# A minibinder against a plasmid protein from an uncultured bacterium

The target is a protein, or possibly one domain of it, from a plasmid of an uncultured bacterium. Its site spans two helices and the loop between them, mixing aromatic and aliphatic side chains with charged ones.

Target sequence: MPRVVAFLDDGVIKNLKELYKNSDKSLSKIISELVDIGYRVKQHHEVQKVDLQEEKKAELTDKHTEYLLRTMAVVADTYRCVRNEKSKYKEEDIDNVLDTIISNTQSYINGKLGKNR

Starting binder, 92 residues: SDEFMEEFEKRFDELLEIAEENGVEEVIEEFKKKVEELASVFSDEKKEIVRKKAERLIDLNKELGKYMPELMIGSMVTYLVLLGDVYEAERQ

Predicted structure:
Amino acid sequence: MPRVVAFLDDGVIKNLKELYKNSDKSLSKIISELVDIGYRVKQHHEVQKVDLQEEKKAELTDKHTEYLLRTMAVVADTYRCVRNEKSKYKEEDIDNVLDTIISNTQSYINGKLGKNR
Amino acid sequence: SDEFMEEFEKRFDELLEIAEENGVEEVIEEFKKKVEELASVFSDEKKEIVRKKAERLIDLNKELGKYMPELMIGSMVTYLVLLGDVYEAERQ
């Protein structure tokens, strides 16, 4: 199970502890479920008004970002495992380099999708 | 200009053409072939890591490639370009 670290407001932490007290579930499980629910609600609400074109465009953008993040995590993990001292990117720089790569890659792919209209 | 993006664009366009002419399954097979080519200079331990992670990348992309082949291809090409960096480093 992958590990995530987040800074949360005191009010959020208080509410999580209250849920934990009233539940048979671990705190990690409660957090995972709430994040999943919140993610699904955000996907739904981001589509909620305006015309169909804007709803479809916003939904595709969120989906593109999710897939890029998940697939690029695999790519980053691989590079960390196989790189050597002559490799272009150092281990401490990989996260910043990947942010740049993700942005540039996303822009190129979006350009290709725009052309296909 | 940027060496990464030049290689990315070349590989991306190549796999996109395969997807358009032959379909997503042929893109996956071509990806596997290119991974083996680039990994040929790696130690046996690194080869196994690269193969296992390539399969995981394929698994993550199987449903995506059906609807958005450009995103599948983008992740695969990024993998190949970064392996190419390691390939060149191993040769030096």
């Amino acid at each position: 199970m992958p590990r995530v670290v987040a800074f949360l407001d005191d009010g959020v932490i208080k509410n999580l502890k209250e849920l934990y007290k009233n539940s048979d579930k671990s705190l990690s499980k409660i957090i995972s479920e709430l994040v999943d629910i919140g993610y699904r609600v955000k996907q739904h609400h981001e589509v909620q008004k305006v015309d169909l074109q804007e709803e479809k465009k916003a939904e595709l953008t969120d989906k593109h970002t999710e897939y890029l993040l998940r697939t690029m995590a695999v790519v980053a993990d691989t590079y960390r495992c196989v790189r050597n001292e002559k490799s272009k990117y150092k281990e401490e720089d990989i996260d910043n380099v990947l942010d740049t790569i993700i942005s540039n890659t996303q822009s190129y792919i979006n350009g290709k999708l725009g052309k296909n209209r | 200009s940027d060496e990464f993006m030049e290689e990315f664009e070349k590989r991306f366009d190549e796999l996109l053409e395969i997807a358009e002419e032959n379909g997503v399954e042929e893109v996956i097979e071509e990806f596997k072939k290119k991974v083996e080519e680039l990994a040929s200079v790696f130690s046996d331990e690194k080869k196994e890591i690269v193969r296992k992670k390539a399969e995981r990348l394929i698994d993550l992309n199987k449903e995506l490639g059906k609807y958005m082949p450009e995103l599948m291809i983008g992740s695969m090409v990024t993998y190949l370009v970064l392996l190419g960096d390691v390939y060149e480093a191993e040769r030096q």

Binder helix 1 lies along target I101 to K112, helix 3 follows target Y67 to V82, and helix 4 reaches from target H64 to the loop around K86. Every structure and effect described here is computed, and none rests on a binding measurement. Each variant is compared with the parent sequence, the best design so far, which is retained unless a replacement is stated.

## Helix 1 and the ends of helix 3

F12L leaves the prediction essentially unchanged. Leucine covers target Y108 and I109 as phenylalanine does, suggesting that this hydrophobic patch does not require an aromatic partner.

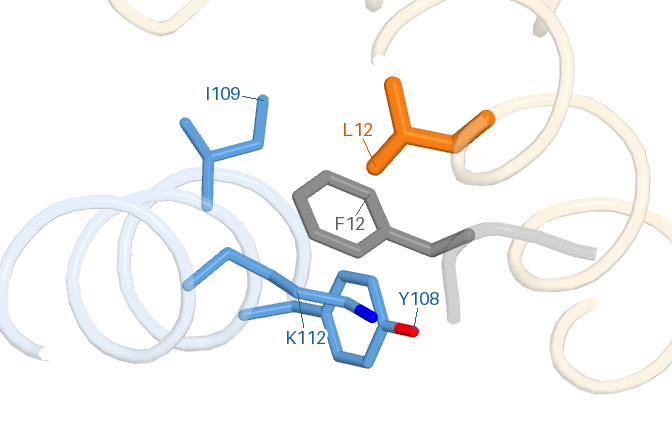
F12L beside target Y108, I109 and K112, with the old side chain gray, the new one orange and target residues blue. Here and below, any dashes link polar atoms that lie close in one sampled model; a bond that most other predictions lack is treated as absent in the text.

M68K brings a predicted gain and becomes the parent sequence. Both residues rest against target H64 from the loop after helix 3, while binder L16 now reaches target K112. Lysine may suit an exposed loop better, but the local contacts do not settle the cause.

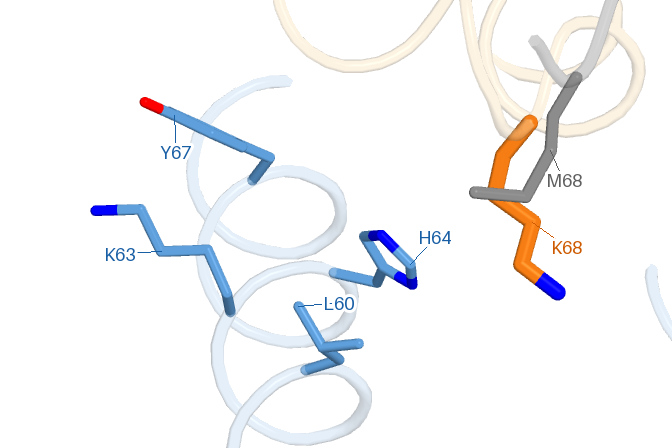
M68K with target L60, K63, H64 and Y67.

K46A is expected to hurt. This helix 3 lysine lies against target V82 and hydrogen-bonds to its backbone. Alanine only grazes that residue, so lost reach is a plausible cause.

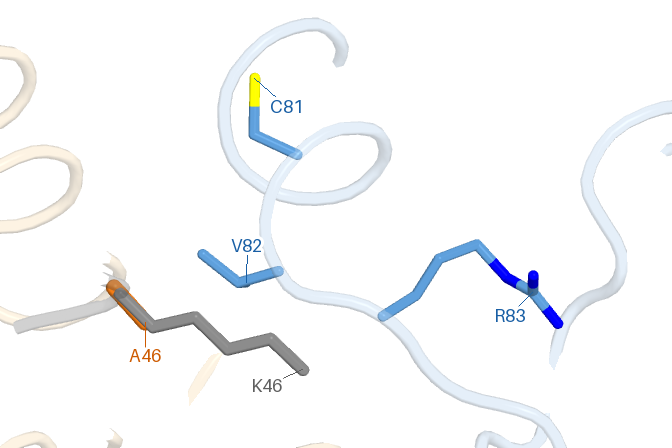
K46A with target C81, V82 and R83.

L16E scores below the parent sequence. On helix 1, leucine's packing against target K112 gives way to a salt bridge. An exposed ion pair competes with water and may not repay the loss of nonpolar contact.

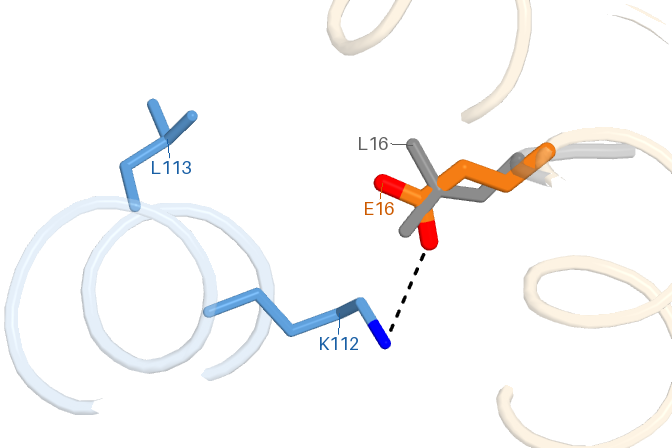
L16E with target K112 and L113.

## The target's first helix and its surroundings

With E9L+L83H+A89Y, the modelled interface deteriorates. Binder positions 9 and 89 keep their partners, target Y108 and K86. The new histidine on helix 4 meets target V75, T78 and Y79, hydrogen-bonding to the last one's backbone, but binder Q92 loses its bond to target K86. Burying a polar ring may be costly, though no substitution is isolated.

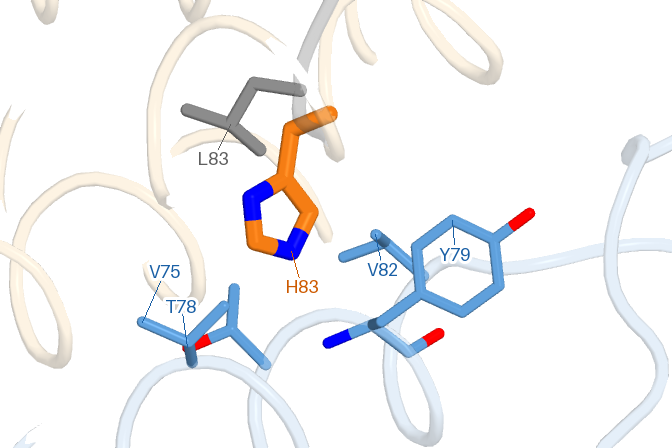
L83H with target V75, T78, Y79 and V82.

L60V gives a predicted loss. Leucine on helix 3 spans target Y67, R70 and T71, whereas valine misses Y67. Its shorter reach and weaker helix preference may both matter.

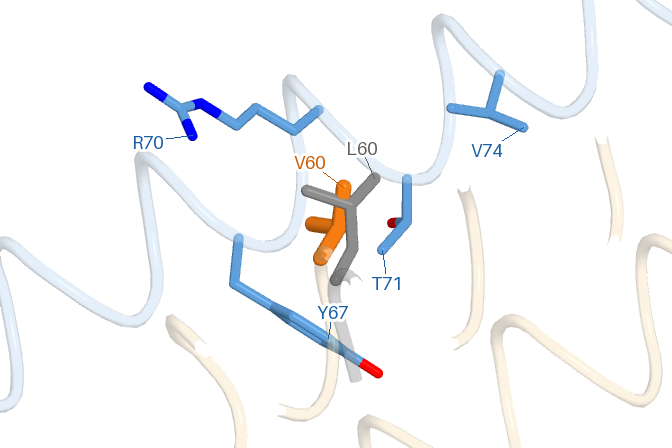
L60V with target Y67, R70, T71 and V74.

E9I+F12Y+E63D comes out about level. The new helix 1 residues preserve the packing on target Y108 and I109. On helix 3, aspartate loses glutamate's contact with target Y67, but binder N61 gains a hydrogen bond to it, perhaps compensating.

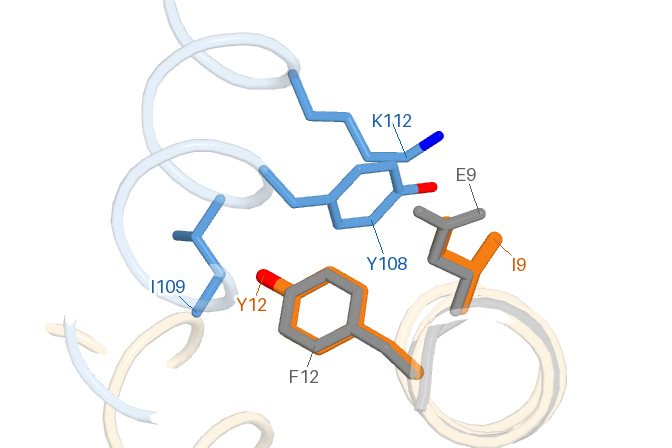
F12Y and E9I near target Y108, I109 and K112.

## The rim and the middle of helix 3

E3I comes out behind in the prediction. Either residue, at the start of helix 1, only brushes target K88, so direct contacts explain little. Removing a negative charge near that lysine while exposing a hydrophobic group could be unfavorable.

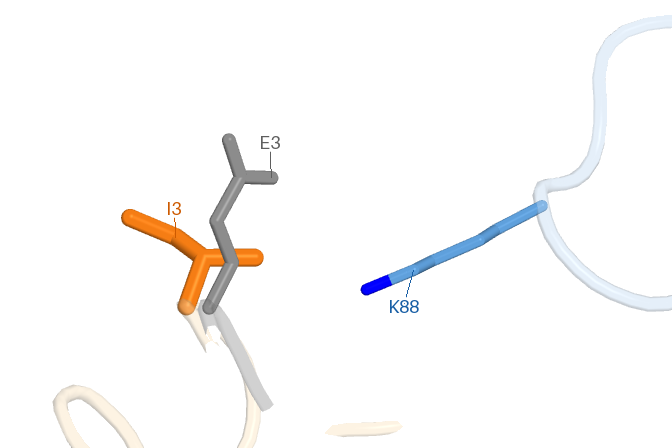
E3I with target K88.

L57S makes no appreciable predicted difference. Serine gives up leucine's packing on target T71 and scarcely reaches V74, while binder L64 and Y67 find new contacts. This helix 3 position appears tolerant.

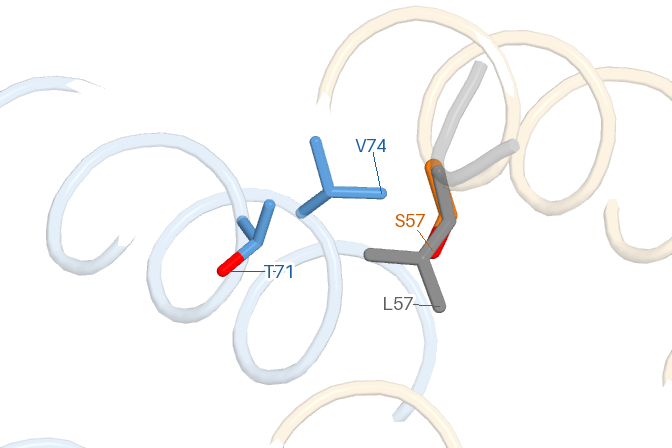
L57S with target T71 and V74.

E63G is expected to hurt. It removes the contact with target Y67, but so does aspartate in the level variant above. Glycine's tendency to loosen a helix may therefore be the better explanation.

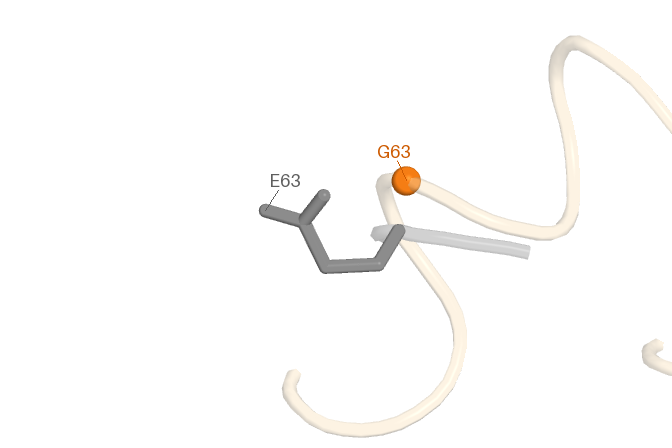
E63G, with the old binder laid onto the new pose and no target residue near enough to draw.

## Helix 4 and the face between the target helices

G74M scores above the parent sequence and replaces it. Glycine on helix 4 hardly reaches target I109, whereas methionine extends to L68, I102, T105, Q106 and I109. A flexible hydrophobic chain probably fills vacant space between the target helices, and may also steady its own helix.

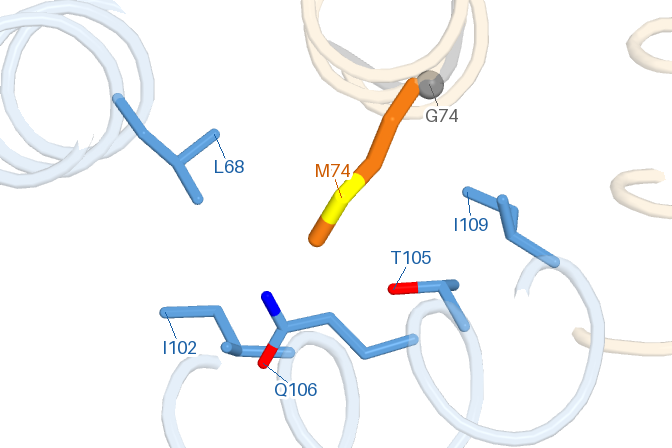
G74M among target L68, I102, T105, Q106 and I109.

With E9P+L64I+T78I, the modelled interface improves, and all three substitutions carry forward. Proline still meets target Y108, and binder I64 keeps target Y67 but releases H64. Binder I78 adds target I101 and T105 to threonine's contact with M72. Better hydrophobic filling is plausible, although the credit belongs to the combination.

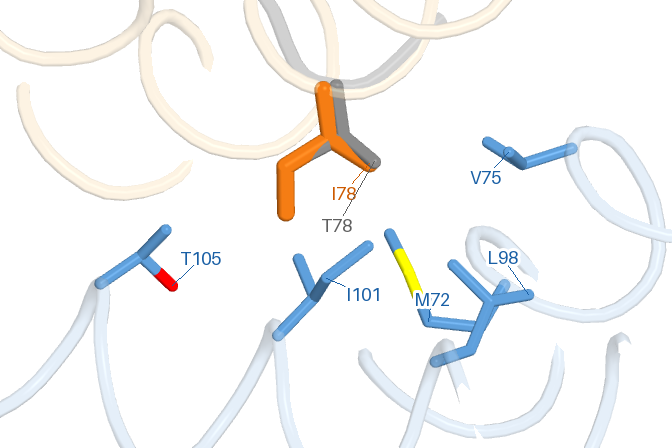
T78I among target M72, V75, L98, I101 and T105.

L82M scores about the same as its parent. Methionine retains target Y79 and Y89 and adds V75. Leucine apparently fills this helix 4 position well enough already.

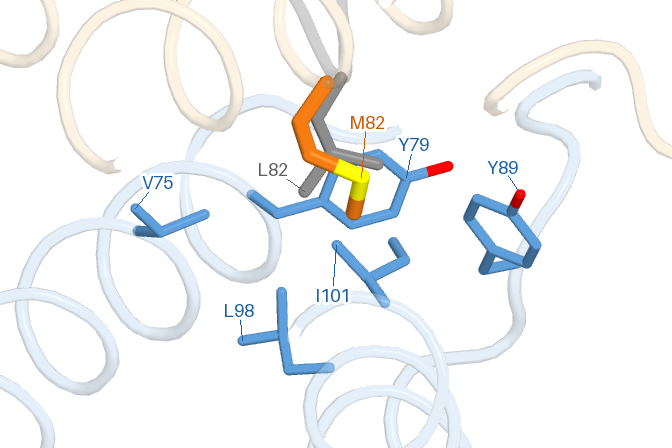
L82M with target V75, Y79, Y89, L98 and I101.

F8L+L16V+M74A produces a large predicted loss. On helix 1, phenylalanine's packing on target T105, Y108 and I109 dwindles to glancing contacts, and valine loses target K112. Alanine on helix 4 only skims target T105 and I109. Shrinking all three probably leaves this face underpacked, with each share unknown.

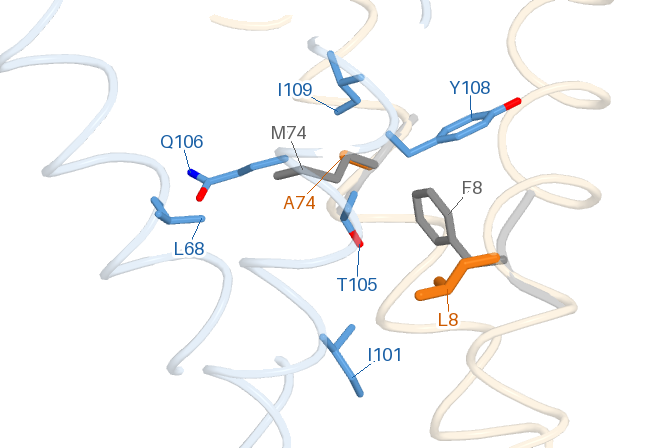
F8L and M74A near target I101, T105, Y108 and I109.

I64L+E70D+L82V comes out behind in the prediction. Binder position 64 loses target Y67. On helix 4, aspartate keeps target L113 but misses I109 and R117, while valine trades target Y89 for V75. These chemically conservative substitutions may together sacrifice too much fit.

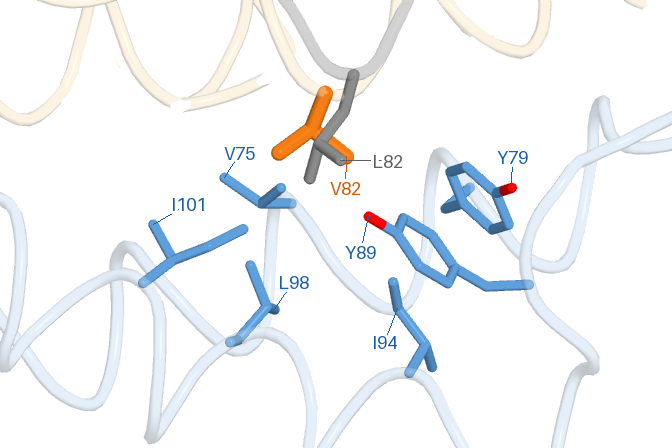
L82V with target V75, Y79, Y89 and L98.

## Around target Y67 and T71

R56F+L57M+S75P leaves the prediction about level. Phenylalanine keeps target V74, and methionine adds V75 to its contact with T71. Proline on helix 4 retains target T71 but loses serine's hydrogen bond to target Y67, and binder K53 loses its salt bridge to target D77. Gains and losses may cancel.

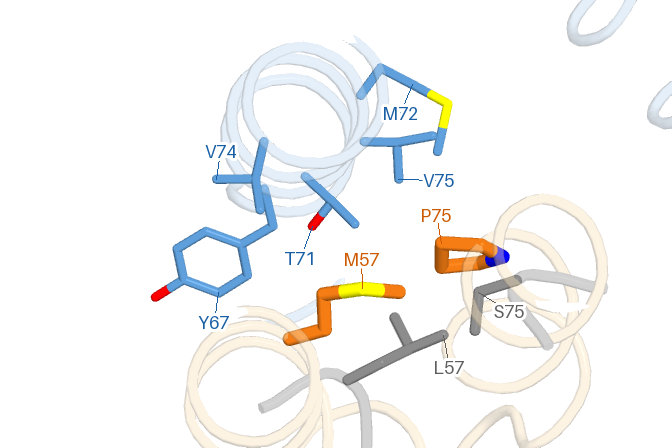
S75P and L57M near target Y67, T71, V74 and V75.

L16W+L60Q+S75K also scores alongside its parent. Tryptophan covers target K112 and L113, and glutamine reaches target Y67 and R70 while hydrogen-bonding to T71. Lysine switches serine's hydrogen bond from target Y67 to H64 and lies along L68, T71 and M72. Binder K46 and N61 lose their bonds to target V82 and Y67, possibly offsetting these additions.

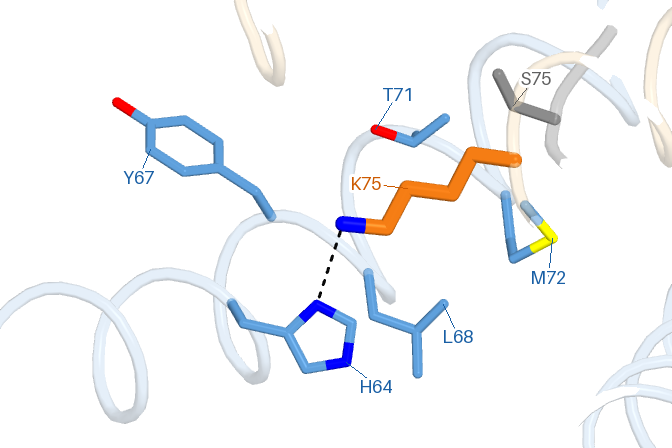
S75K with target H64, Y67, L68, T71 and M72.

F12M+K68R+L71T gives a predicted loss. Methionine keeps target Y108 and I109 but loses K112. Arginine touches target H64, which the loop lysine no longer steadily meets in this parent. Threonine gives up leucine's packing on target H64 and Y67 and its backbone hydrogen bond to Y67. That vacancy at the start of helix 4 is a possible cause, untested alone.

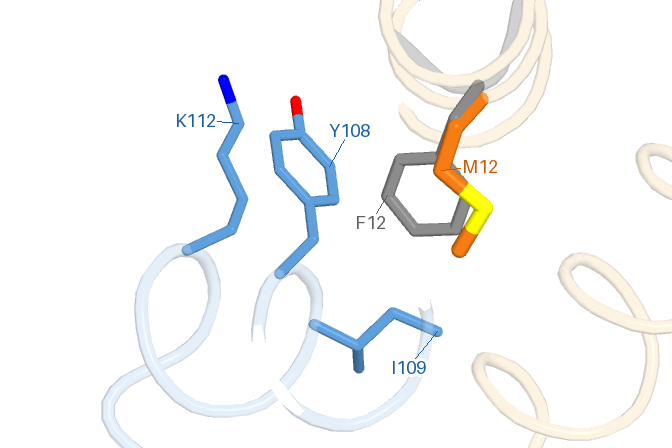
F12M with target Y108, I109 and K112.

## What the target wants

The best design carries E9P+L64I+M68K+G74M+T78I. It shows a large predicted gain over the start, and its interface is modelled with confidence.

Final sequence: SDEFMEEFPKRFDELLEIAEENGVEEVIEEFKKKVEELASVFSDEKKEIVRKKAERLIDLNKEIGKYKPELMIMSMVIYLVLLGDVYEAERQ

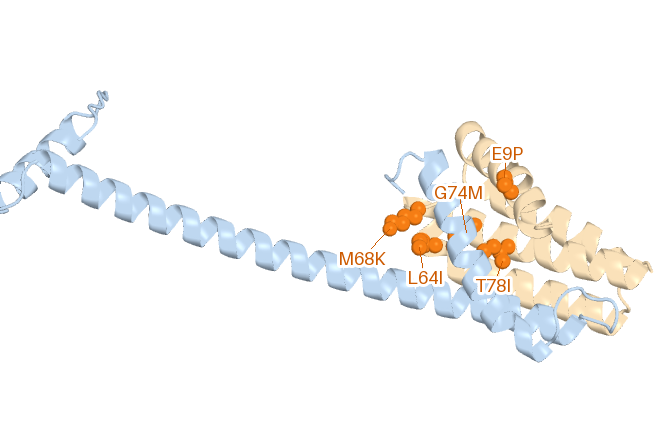
The final complex, with the target pale blue, the binder pale orange and side chains that differ from the start as orange spheres.

The predictions favor hydrophobic filling of the face around target T105, Y108 and I109. Methionine at binder position 74 has the clearest support, while F8 and I78 are supported only through combined variants. Binder position 12 accepts phenylalanine or leucine, and position 82 accepts leucine or methionine against target Y79 and Y89.

Around this center, the favored binder keeps a sizable nonpolar residue at 16 against target K112, a side chain longer than valine at 60, and probably I64 and L71 against target Y67. At the rim, the predictions prefer binder K46 reaching target V82, E3 near target K88, and lysine over methionine at 68. Position 57 is permissive.

They disfavor shrinking several central side chains together, glycine at binder position 63, isoleucine at 3, and trading the packing at 16 for a salt bridge. Additional contacts alone do not ensure a predicted gain.